User: What surface does this nanobody cover on its target, a DUF7344 domain-containing protein from Halobacteriales?

Target: MERPPASATMDLSLEDALDCLSNKRRRHTIDIVDASDEPLSLSAVAERVAARQYDVDRDAVTGKQRKAVYTGLYQAHMGKLTAVDAVAFDERAKVLEPAENTAGLAHTLRWLRTQFSGGQRERPRP

Starting nanobody: QVQLQESGGGLVQPGGSLRLSCAASGLTLGDDLVSWYRQAPGKERELVATTLSALGVIQYADSVKGRFTISRDNAKNTVSLQMNSLKPEDTAVYYCNLNDNNDDYDERYWGQGTQVTVSS

The predicted pose of the binder on its target:
């Protein structure tokens, strides 16, 4: 059985963590940023989030879909993501990078998914 | 217009029970994060119970575990808090809180609160 590692404990209350993770686009953003070896433009993040949200390959994401995700992330969600250090956002360059809580939050998401949904949707749980 | 309306508070003896309800109007409760908070006079508001359906999470403050149960009724668009084995320390105003967020917004709504008094 996998447990949260002690080093994944964050200086972040359960309340703030659940608030941050309560939105699908914020969850996707955290996963994408945590998995990236490089800083990502908001446009690149928006494309990847759109692919996940609309269940299409990245090359099938329309400009309209990407723009809608970009706008929602920038206007509605970026403030909350940065306030809890879920991502770092360079406002001028429009670039996202990991922040202090990115890895801990991403790990928490993977752990929660394992505990309740069997990790993935490929098979039913007993 | 989103509104939250708490009900079910009152005066009860130690060891008694109350059931609080939070009725939402202006939105459907869905997969949102719904929580109960309480605030005693002169103290900070504290989280009592929370549920996040999207991730299958239900959590309680240590002080109420085993005594309180949060539940949803999607047909009535309500969240309830069953409070058993009440203690004087549970005396507070109880607030329902909803994070209503989606692709394009993130809003937090509070009810006006309902008083719970546990006294001999």
């Amino acid at each position: 059985m996998e447990r949260p590692p002690a080093s994944a404990t964050m200086d972040l209350s359960l309340e703030d963590a659940l608030d941050c993770l309560s939105n699908k686009r914020r969850r996707h953003t955290i996963d994408i940023v945590d998995a990236s070896d490089e800083p990502l433009s908001l446009s690149a993040v928006a494309e990847r989030v759109a692919a996940r949200q609309y269940d299409v390959d990245r090359d099938a994401v329309t400009g309209k879909q990407r723009k809608a995700v970009y706008t929602g992330l920038y206007q509605a969600h970026m403030g909350k993501l940065t306030a809890v250090d879920a991502v770092a956002f360079d406002e001028r360059a429009k670039v996202l990078e990991p922040a202090e809580n990115t890895a801990g939050l991403a790990h928490t998401l993977r752990w929660l998914r394992t505990q309740f949904s069997g990790g993935q949707r490929e098979r039913p749980r007993p | 217009q989103v509104q939250l309306q708490e009900s079910g508070g009152g005066l009860v003896q130690p060891g008694g029970s109350l059931r609080l309800s939070c009725a939402a109007s202006g939105l459907t409760l869905g997969d949102d994060l719904v929580s109960w908070y309480r605030q005693a006079p002169g103290k900070e508001r504290e989280l009592v119970a929370t549920t996040l359906s999207a991730l299958g999470v239900i959590q309680y403050a240590d002080s109420v575990k085993g005594r309180f149960t949060i539940s949803r009724d999607n047909a009535k668009n309500t969240v309830s808090l069953q409070m058993n084995s009440l203690k004087p320390e549970d005396t507070a105003v109880y607030y329902c809180n909803l994070n209503d967020n989606n692709d394009d917004y993130d809003e937090r709504y509070w009810g006006q609160g309902t008083q719970v008094t546990v006294s001999s």

Expert: It covers a mostly helical surface. Binder loop CDR2 meets a hydrophobic patch around target L18, L109 and L112, while CDR3 lies along a polar, largely basic stretch including target N23, R25, R26, H77 and K80. Numbering is sequential along each chain, not an antibody scheme. All structures and binding effects here are computed and would need experimental confirmation.

User: Binder D103 forms a salt bridge with target R25, and binder R108 with target E15 and D19. Imagine a version differing only by D103G/R108V. How would its affinity compare?

Expert: Predicted affinity is much lower, with no reliable binding pose. Removing both sets of charge pairs is a plausible cause.

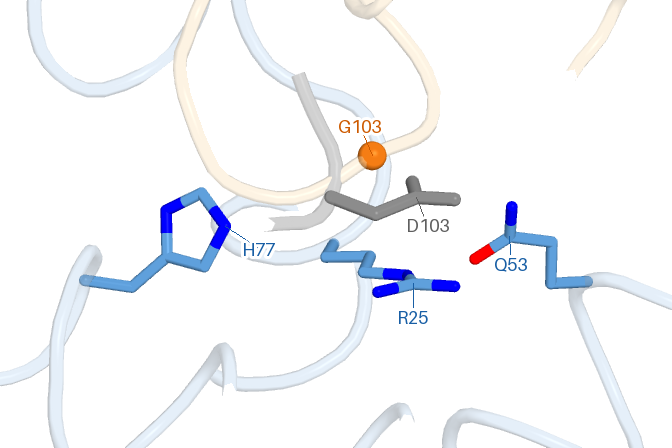
D103G is shown near target R25, Q53 and H77, with the old side chain gray, the new orange and target residues blue. The close-ups each come from a single predicted structure, whose polar contacts are dashed; the text goes by what most predictions agree on, which may be fewer bonds.

User: Binder D103 also hydrogen-bonds to target Q53, while binder D104 only grazes the surface. Does D103I/D104N strengthen or weaken the complex?

Expert: It greatly weakens the modelled complex, leaving its geometry uncertain. Losing two negative charges probably suits this basic region poorly.

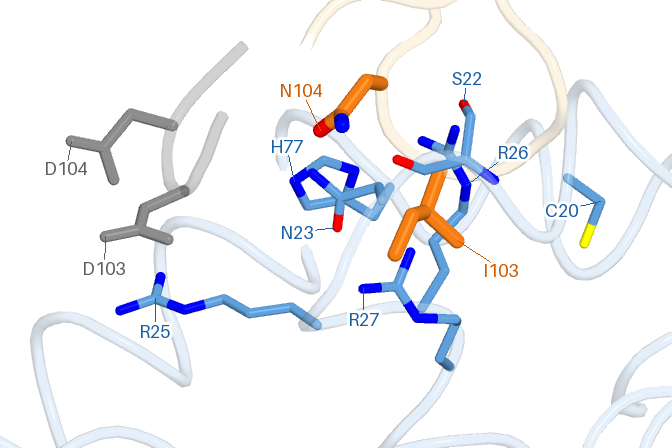
D103I/D104N is overlaid on the earlier pose near target R25, R26 and H77.

User: Binder D100 has no steady contact, and N101 hydrogen-bonds to target S22 and N23. Would D100Y/N101S be a stronger or weaker candidate?

Expert: Much stronger, the prediction suggests, and it becomes the running best. Y100 makes no steady contact either, S101 keeps the bond to target N23, and binder D104 now engages target G72 and H77. A smaller side chain at 101 or the change at 100 may let the loop settle better, but their effects cannot be separated.

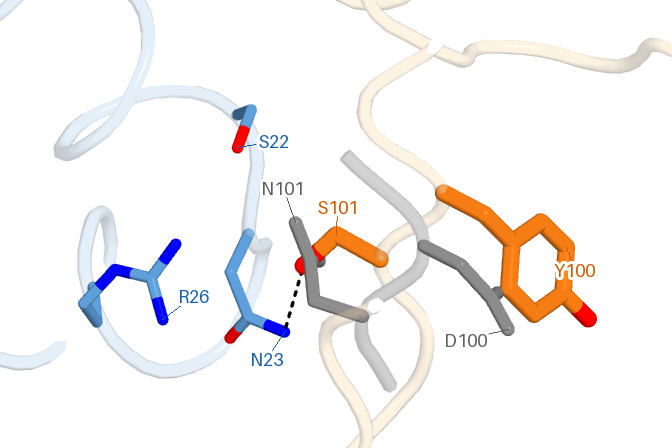
D100Y/N101S is shown with target S22, N23 and R26.

User: Binder T50 lightly touches target L14 and L18, A54 grazes target R27, and S101 bonds to target N23. Should I prioritize T50V/A54W/S101Q?

Expert: No, predicted binding falls sharply, and no dependable pose emerges. The larger tryptophan and glutamine may crowd the interface.

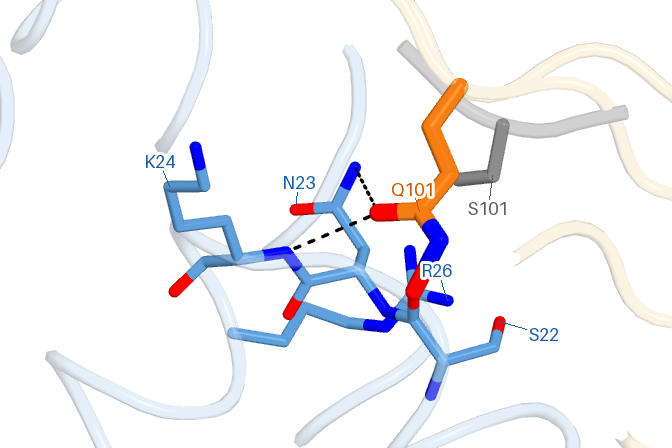
S101Q is shown near target S22, N23 and R26.

User: Binder A54 sits by target R27, and R108 pairs with target D19. Does A54D/R108E reduce the binder's hold?

Expert: Yes, the predicted hold is greatly reduced, with no clear placement. Glutamate at 108 could repel target D19, although A54D may contribute.

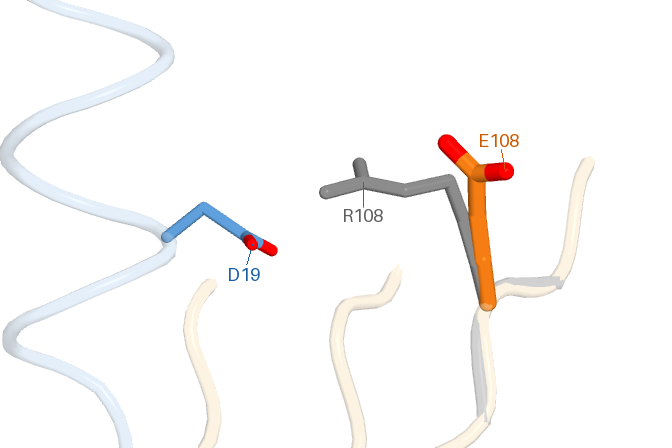
R108E is overlaid on the earlier pose beside target D19.

User: Binder S101 bonds to target N23, while D106 pairs with target R26 and rests against K80. Characterise the outcome of S101D/D106E.

Expert: Computed binding is severely impaired, and the pose is unresolved. Adding negative charge near a basic surface is apparently not enough; side-chain length and fit may matter too.

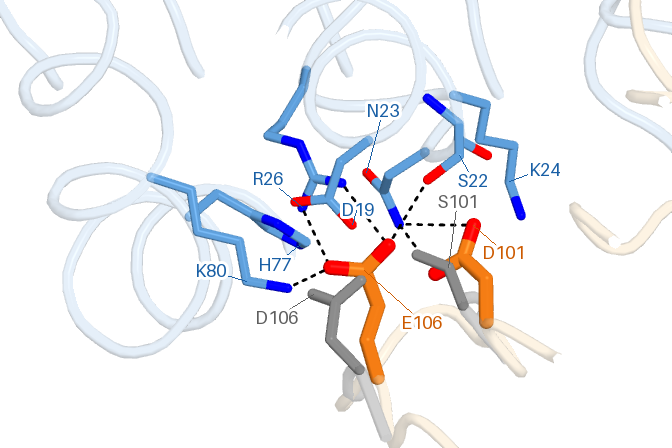
S101D/D106E is shown with target N23, R26 and K80.

User: Binder G56 and N102 only brush target F116 and N23, respectively. How would affinity compare with G56R/N102D?

Expert: Predicted affinity is comparable, so the D100Y/N101S design remains the running best. R56 lies against target F116, and the D102 backbone bonds to target N23 and H77. These added contacts bring no clear gain.

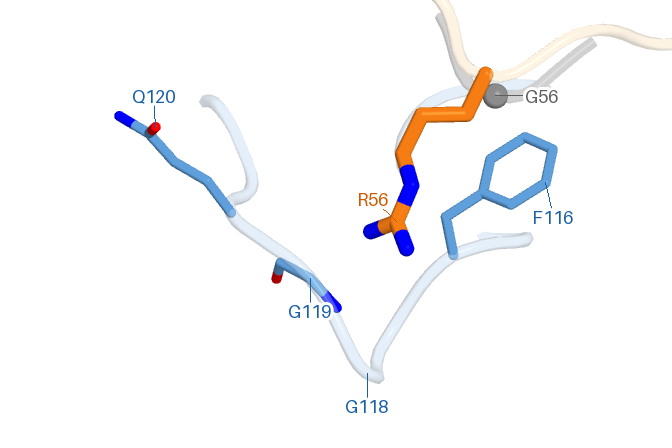
G56R is shown near target F116 and Q120.

User: Binder L52 rests against target S22, and G56 skims target F116. Does L52A/G56F strengthen or weaken the complex?

Expert: It weakens the predicted complex considerably. F56 meets target F116, but A52 has no steady contact, the binder shifts, and its L55 leaves target L109. Leucine's bulk at 52 may help position CDR2, or the new ring may displace it.

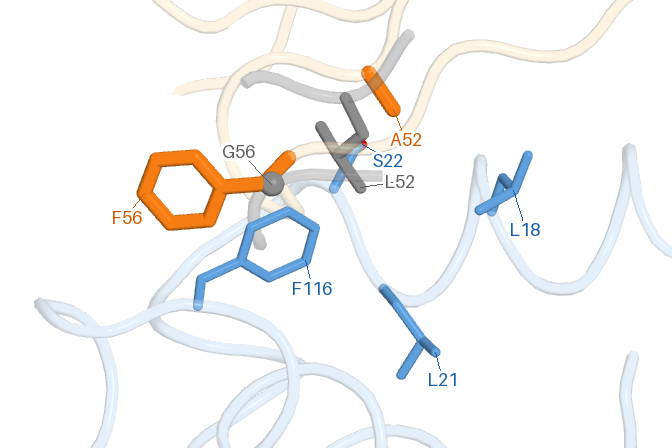
L52A/G56F is shown with target L18, S22 and F116.

User: Binder L55 nestles among target L21, R27, L109 and L112, and D103 contacts target N23, R25, Q53 and H77. Would L55I/D103V be stronger or weaker?

Expert: Much weaker, by prediction. I55 keeps the same partners, while V103 touches target R25 and Q53 but loses the hydrogen bond to Q53. Binder D104 loses contacts, and binder D106 approaches the like-charged target D19. This suggests a disturbed CDR3, without clearing L55I.

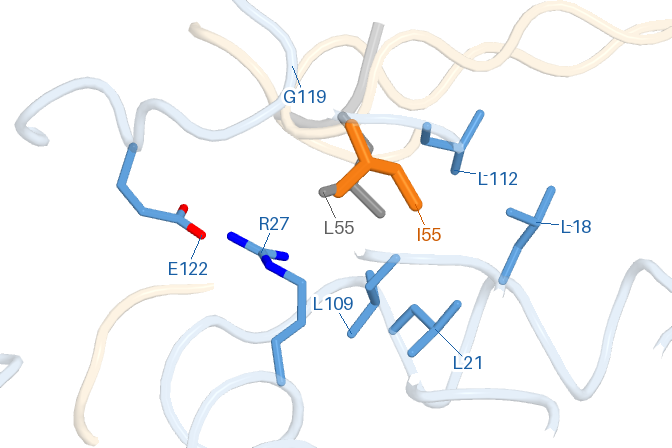
L55I is shown among target L21, R27, L109 and L112.

User: Binder L52 touches target S22, and N99 hydrogen-bonds to target D19. Should I prioritize L52V/N99P?

Expert: No, expected binding drops steeply, without a trustworthy pose. Proline cannot donate that hydrogen bond and may distort CDR3, while valine shortens the reach at 52.

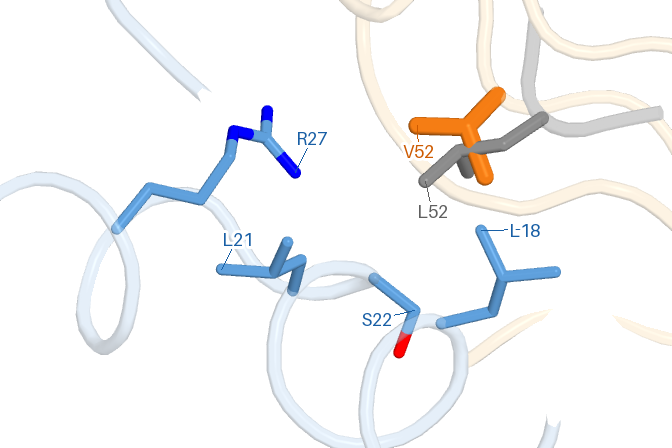
L52V is shown near target L18, L21 and S22.

User: Binder G56 grazes target F116, D104 contacts target R25, G72 and H77, and D106 pairs with target R26. Does G56R/D104Y/D106N reduce the hold?

Expert: No, the predicted hold becomes firmer, and all three substitutions join the running best. R56 leans on target F116, and Y104 makes only slight contact. N106 hydrogen-bonds to target R26 and the A76 backbone while touching K80. Unlike aspartate, asparagine can donate as well as accept hydrogen bonds, which may help here, though its effect is not isolated. Binder R108 loses its salt bridge to target D19, so that pair seems dispensable.

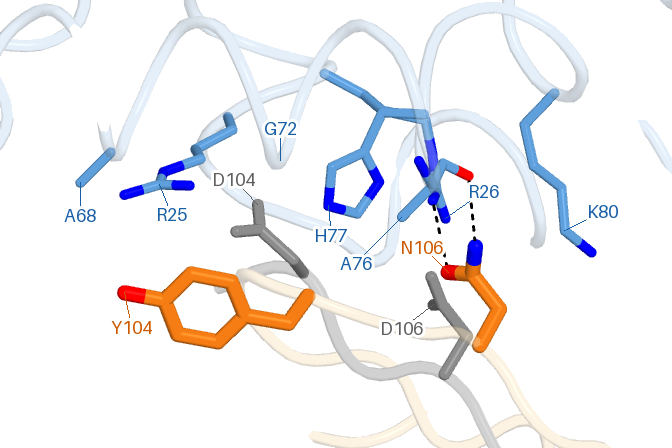
D104Y/D106N is shown with target R25, R26, A76 and K80.

User: Binder L33 rests on target L18 and D19, S101 bonds to target N23 and R26, and Y105 brushes target A76. Characterise L33I/S101Q/Y105I.

Expert: Predicted binding is badly impaired, with no settled pose. Both candidates containing S101Q fare poorly, suggesting limited room there, though each carries other substitutions.

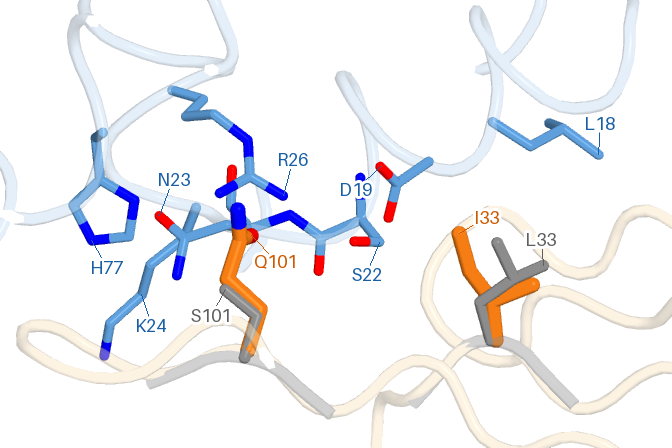
L33I/S101Q is overlaid on the earlier pose near target L18, D19, N23 and R26.

User: Binder N102 bonds through its backbone to target N23 and H77, and Y105 skims target A76. How would affinity compare with N102D/Y105H?

Expert: Predicted affinity is higher, making this the running best. Both positions keep their contacts, while binder Y104 settles against target G72 and binder D103 loses its bond to target Q53. The contacts do not readily explain the gain. Aspartate may complement the basic surroundings, but N102D gives no clear benefit in its earlier pairing with G56R.

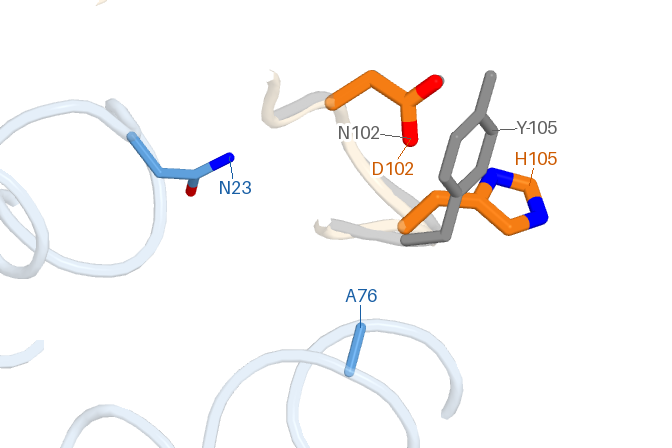
N102D/Y105H is shown with target N23 and A76.

User: Binder L33 and L55 touch target leucines, and N106 bonds to target R26 and A76. Does L33R/L55D/N106T strengthen or weaken the complex?

Expert: It weakens the modelled complex severely, leaving no reliable arrangement. Burying charges against leucines is probably costly, and threonine may not reach asparagine's partners.

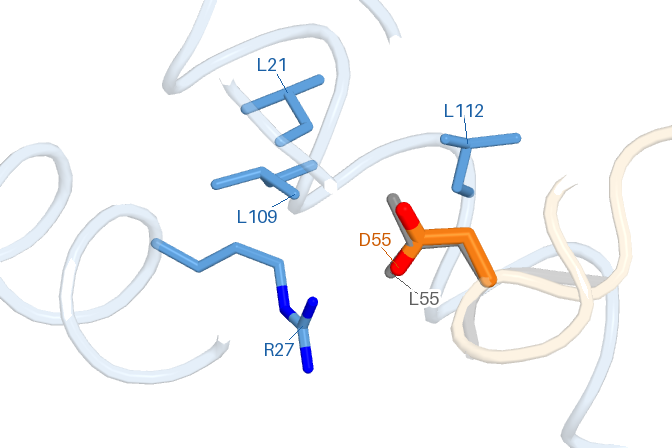
L55D is overlaid on the earlier pose among target L21, R27, L109 and L112.

User: Binder L33 contacts target L18 and D19, L52 meets target S22, and the D102 backbone bonds to target N23 and H77. Would L33A/L52H/D102E be stronger or weaker?

Expert: Far weaker in the prediction, and its placement is uncertain. Replacing both leucines likely erodes nonpolar packing, and the longer acid may also fit poorly.

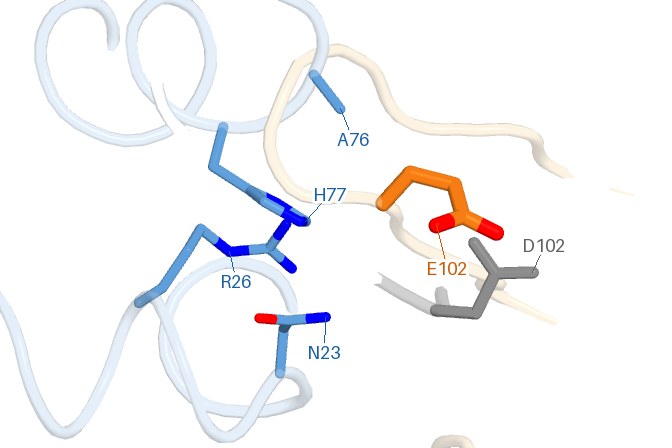
D102E is overlaid on the earlier pose near target N23, R26 and H77.

User: Binder L33 and L52 cover target L18, D19 and S22, while D103 pairs with target R25. Should I prioritize L33F/L52T/D103S?

Expert: No, computed binding falls heavily, with no convincing pose. Serine cannot form the salt bridge, and reshaping both leucines may compound that loss.

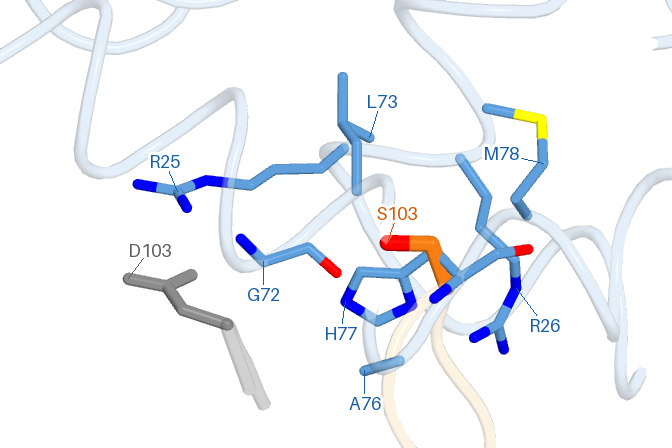
D103S is overlaid on the earlier pose near target R25 and H77.

User: Binder N99 bonds to target D19, and N106 to target R26 and A76. Does N99S/N106L reduce the hold?

Expert: Yes, the expected hold is far weaker, and the pose is unclear. Leucine's side chain cannot hydrogen-bond, and serine may be too short to reach target D19.

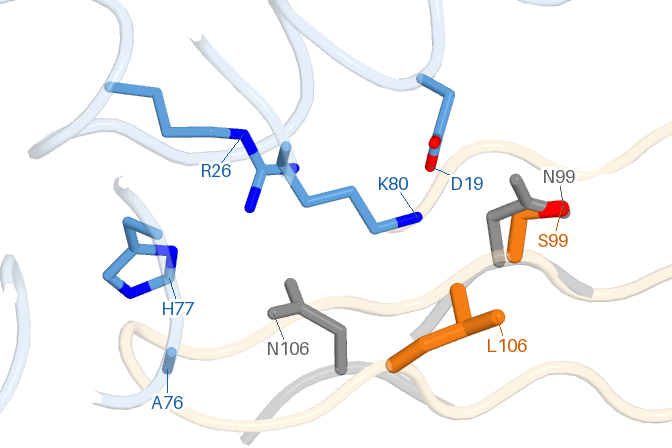
N99S/N106L is overlaid on the earlier pose near target D19, R26 and A76.

User: Binder L55 sits among target L21, R27, L109 and L112, while R56 touches target F116 and bonds to its backbone. Characterise L55F/R56L.

Expert: Predicted binding is impaired, though less drastically, and the running best stands. F55 loses target L21, L56 touches target F116 without the hydrogen bond, and binder V57 leaves target L112. The ring may fit less well than leucine, or the missing bond may matter.

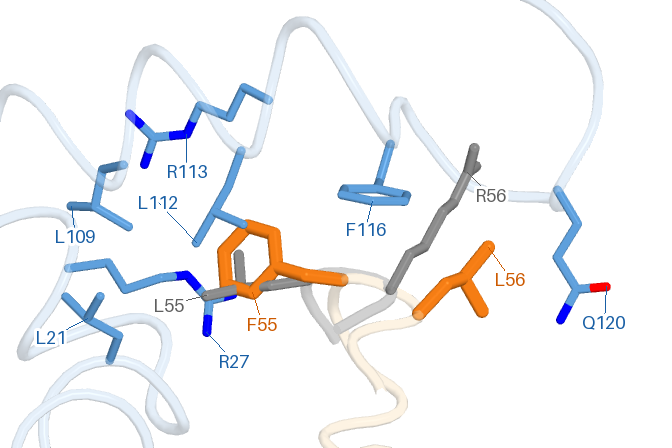
L55F/R56L is shown with target L21, L109, L112 and F116.

User: Which design is best overall, and what does this target want from a binder?

Expert: The best carries G56R/D100Y/N101S/N102D/D104Y/Y105H/D106N. It is predicted to bind far better than the starting nanobody, with a confidently modelled interface.

Final sequence: QVQLQESGGGLVQPGGSLRLSCAASGLTLGDDLVSWYRQAPGKERELVATTLSALRVIQYADSVKGRFTISRDNAKNTVSLQMNSLKPEDTAVYYCNLNYSDDYHNERYWGQGTQVTVSS

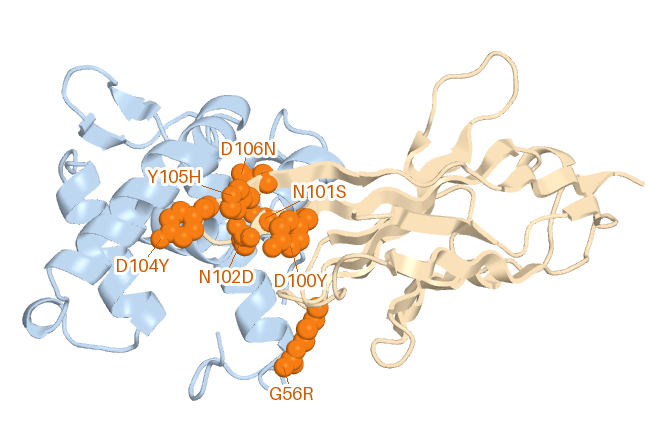
The final complex is shown with the target pale blue, the binder pale orange and side chains differing from the start as orange spheres.

The predictions favor aliphatic side chains over the target's hydrophobic patch and its rim: leucines at binder 33, 52 and 55, accompanied by V57, with R56 reaching target F116.

Along the polar stretch, they favor binder N99 facing target D19, a small serine at 101 facing target N23 and R26, aspartate at 103 beside target R25, and asparagine at 106 between target R26 and A76. Binder 102 bonds through its backbone as either asparagine or aspartate.

They disfavor candidates that shrink, enlarge or charge those leucines, replace D103 or N99, put glutamine at 101, or place an acid at 108 near target D19. Because every candidate combines substitutions, these preferences for individual positions remain inferences.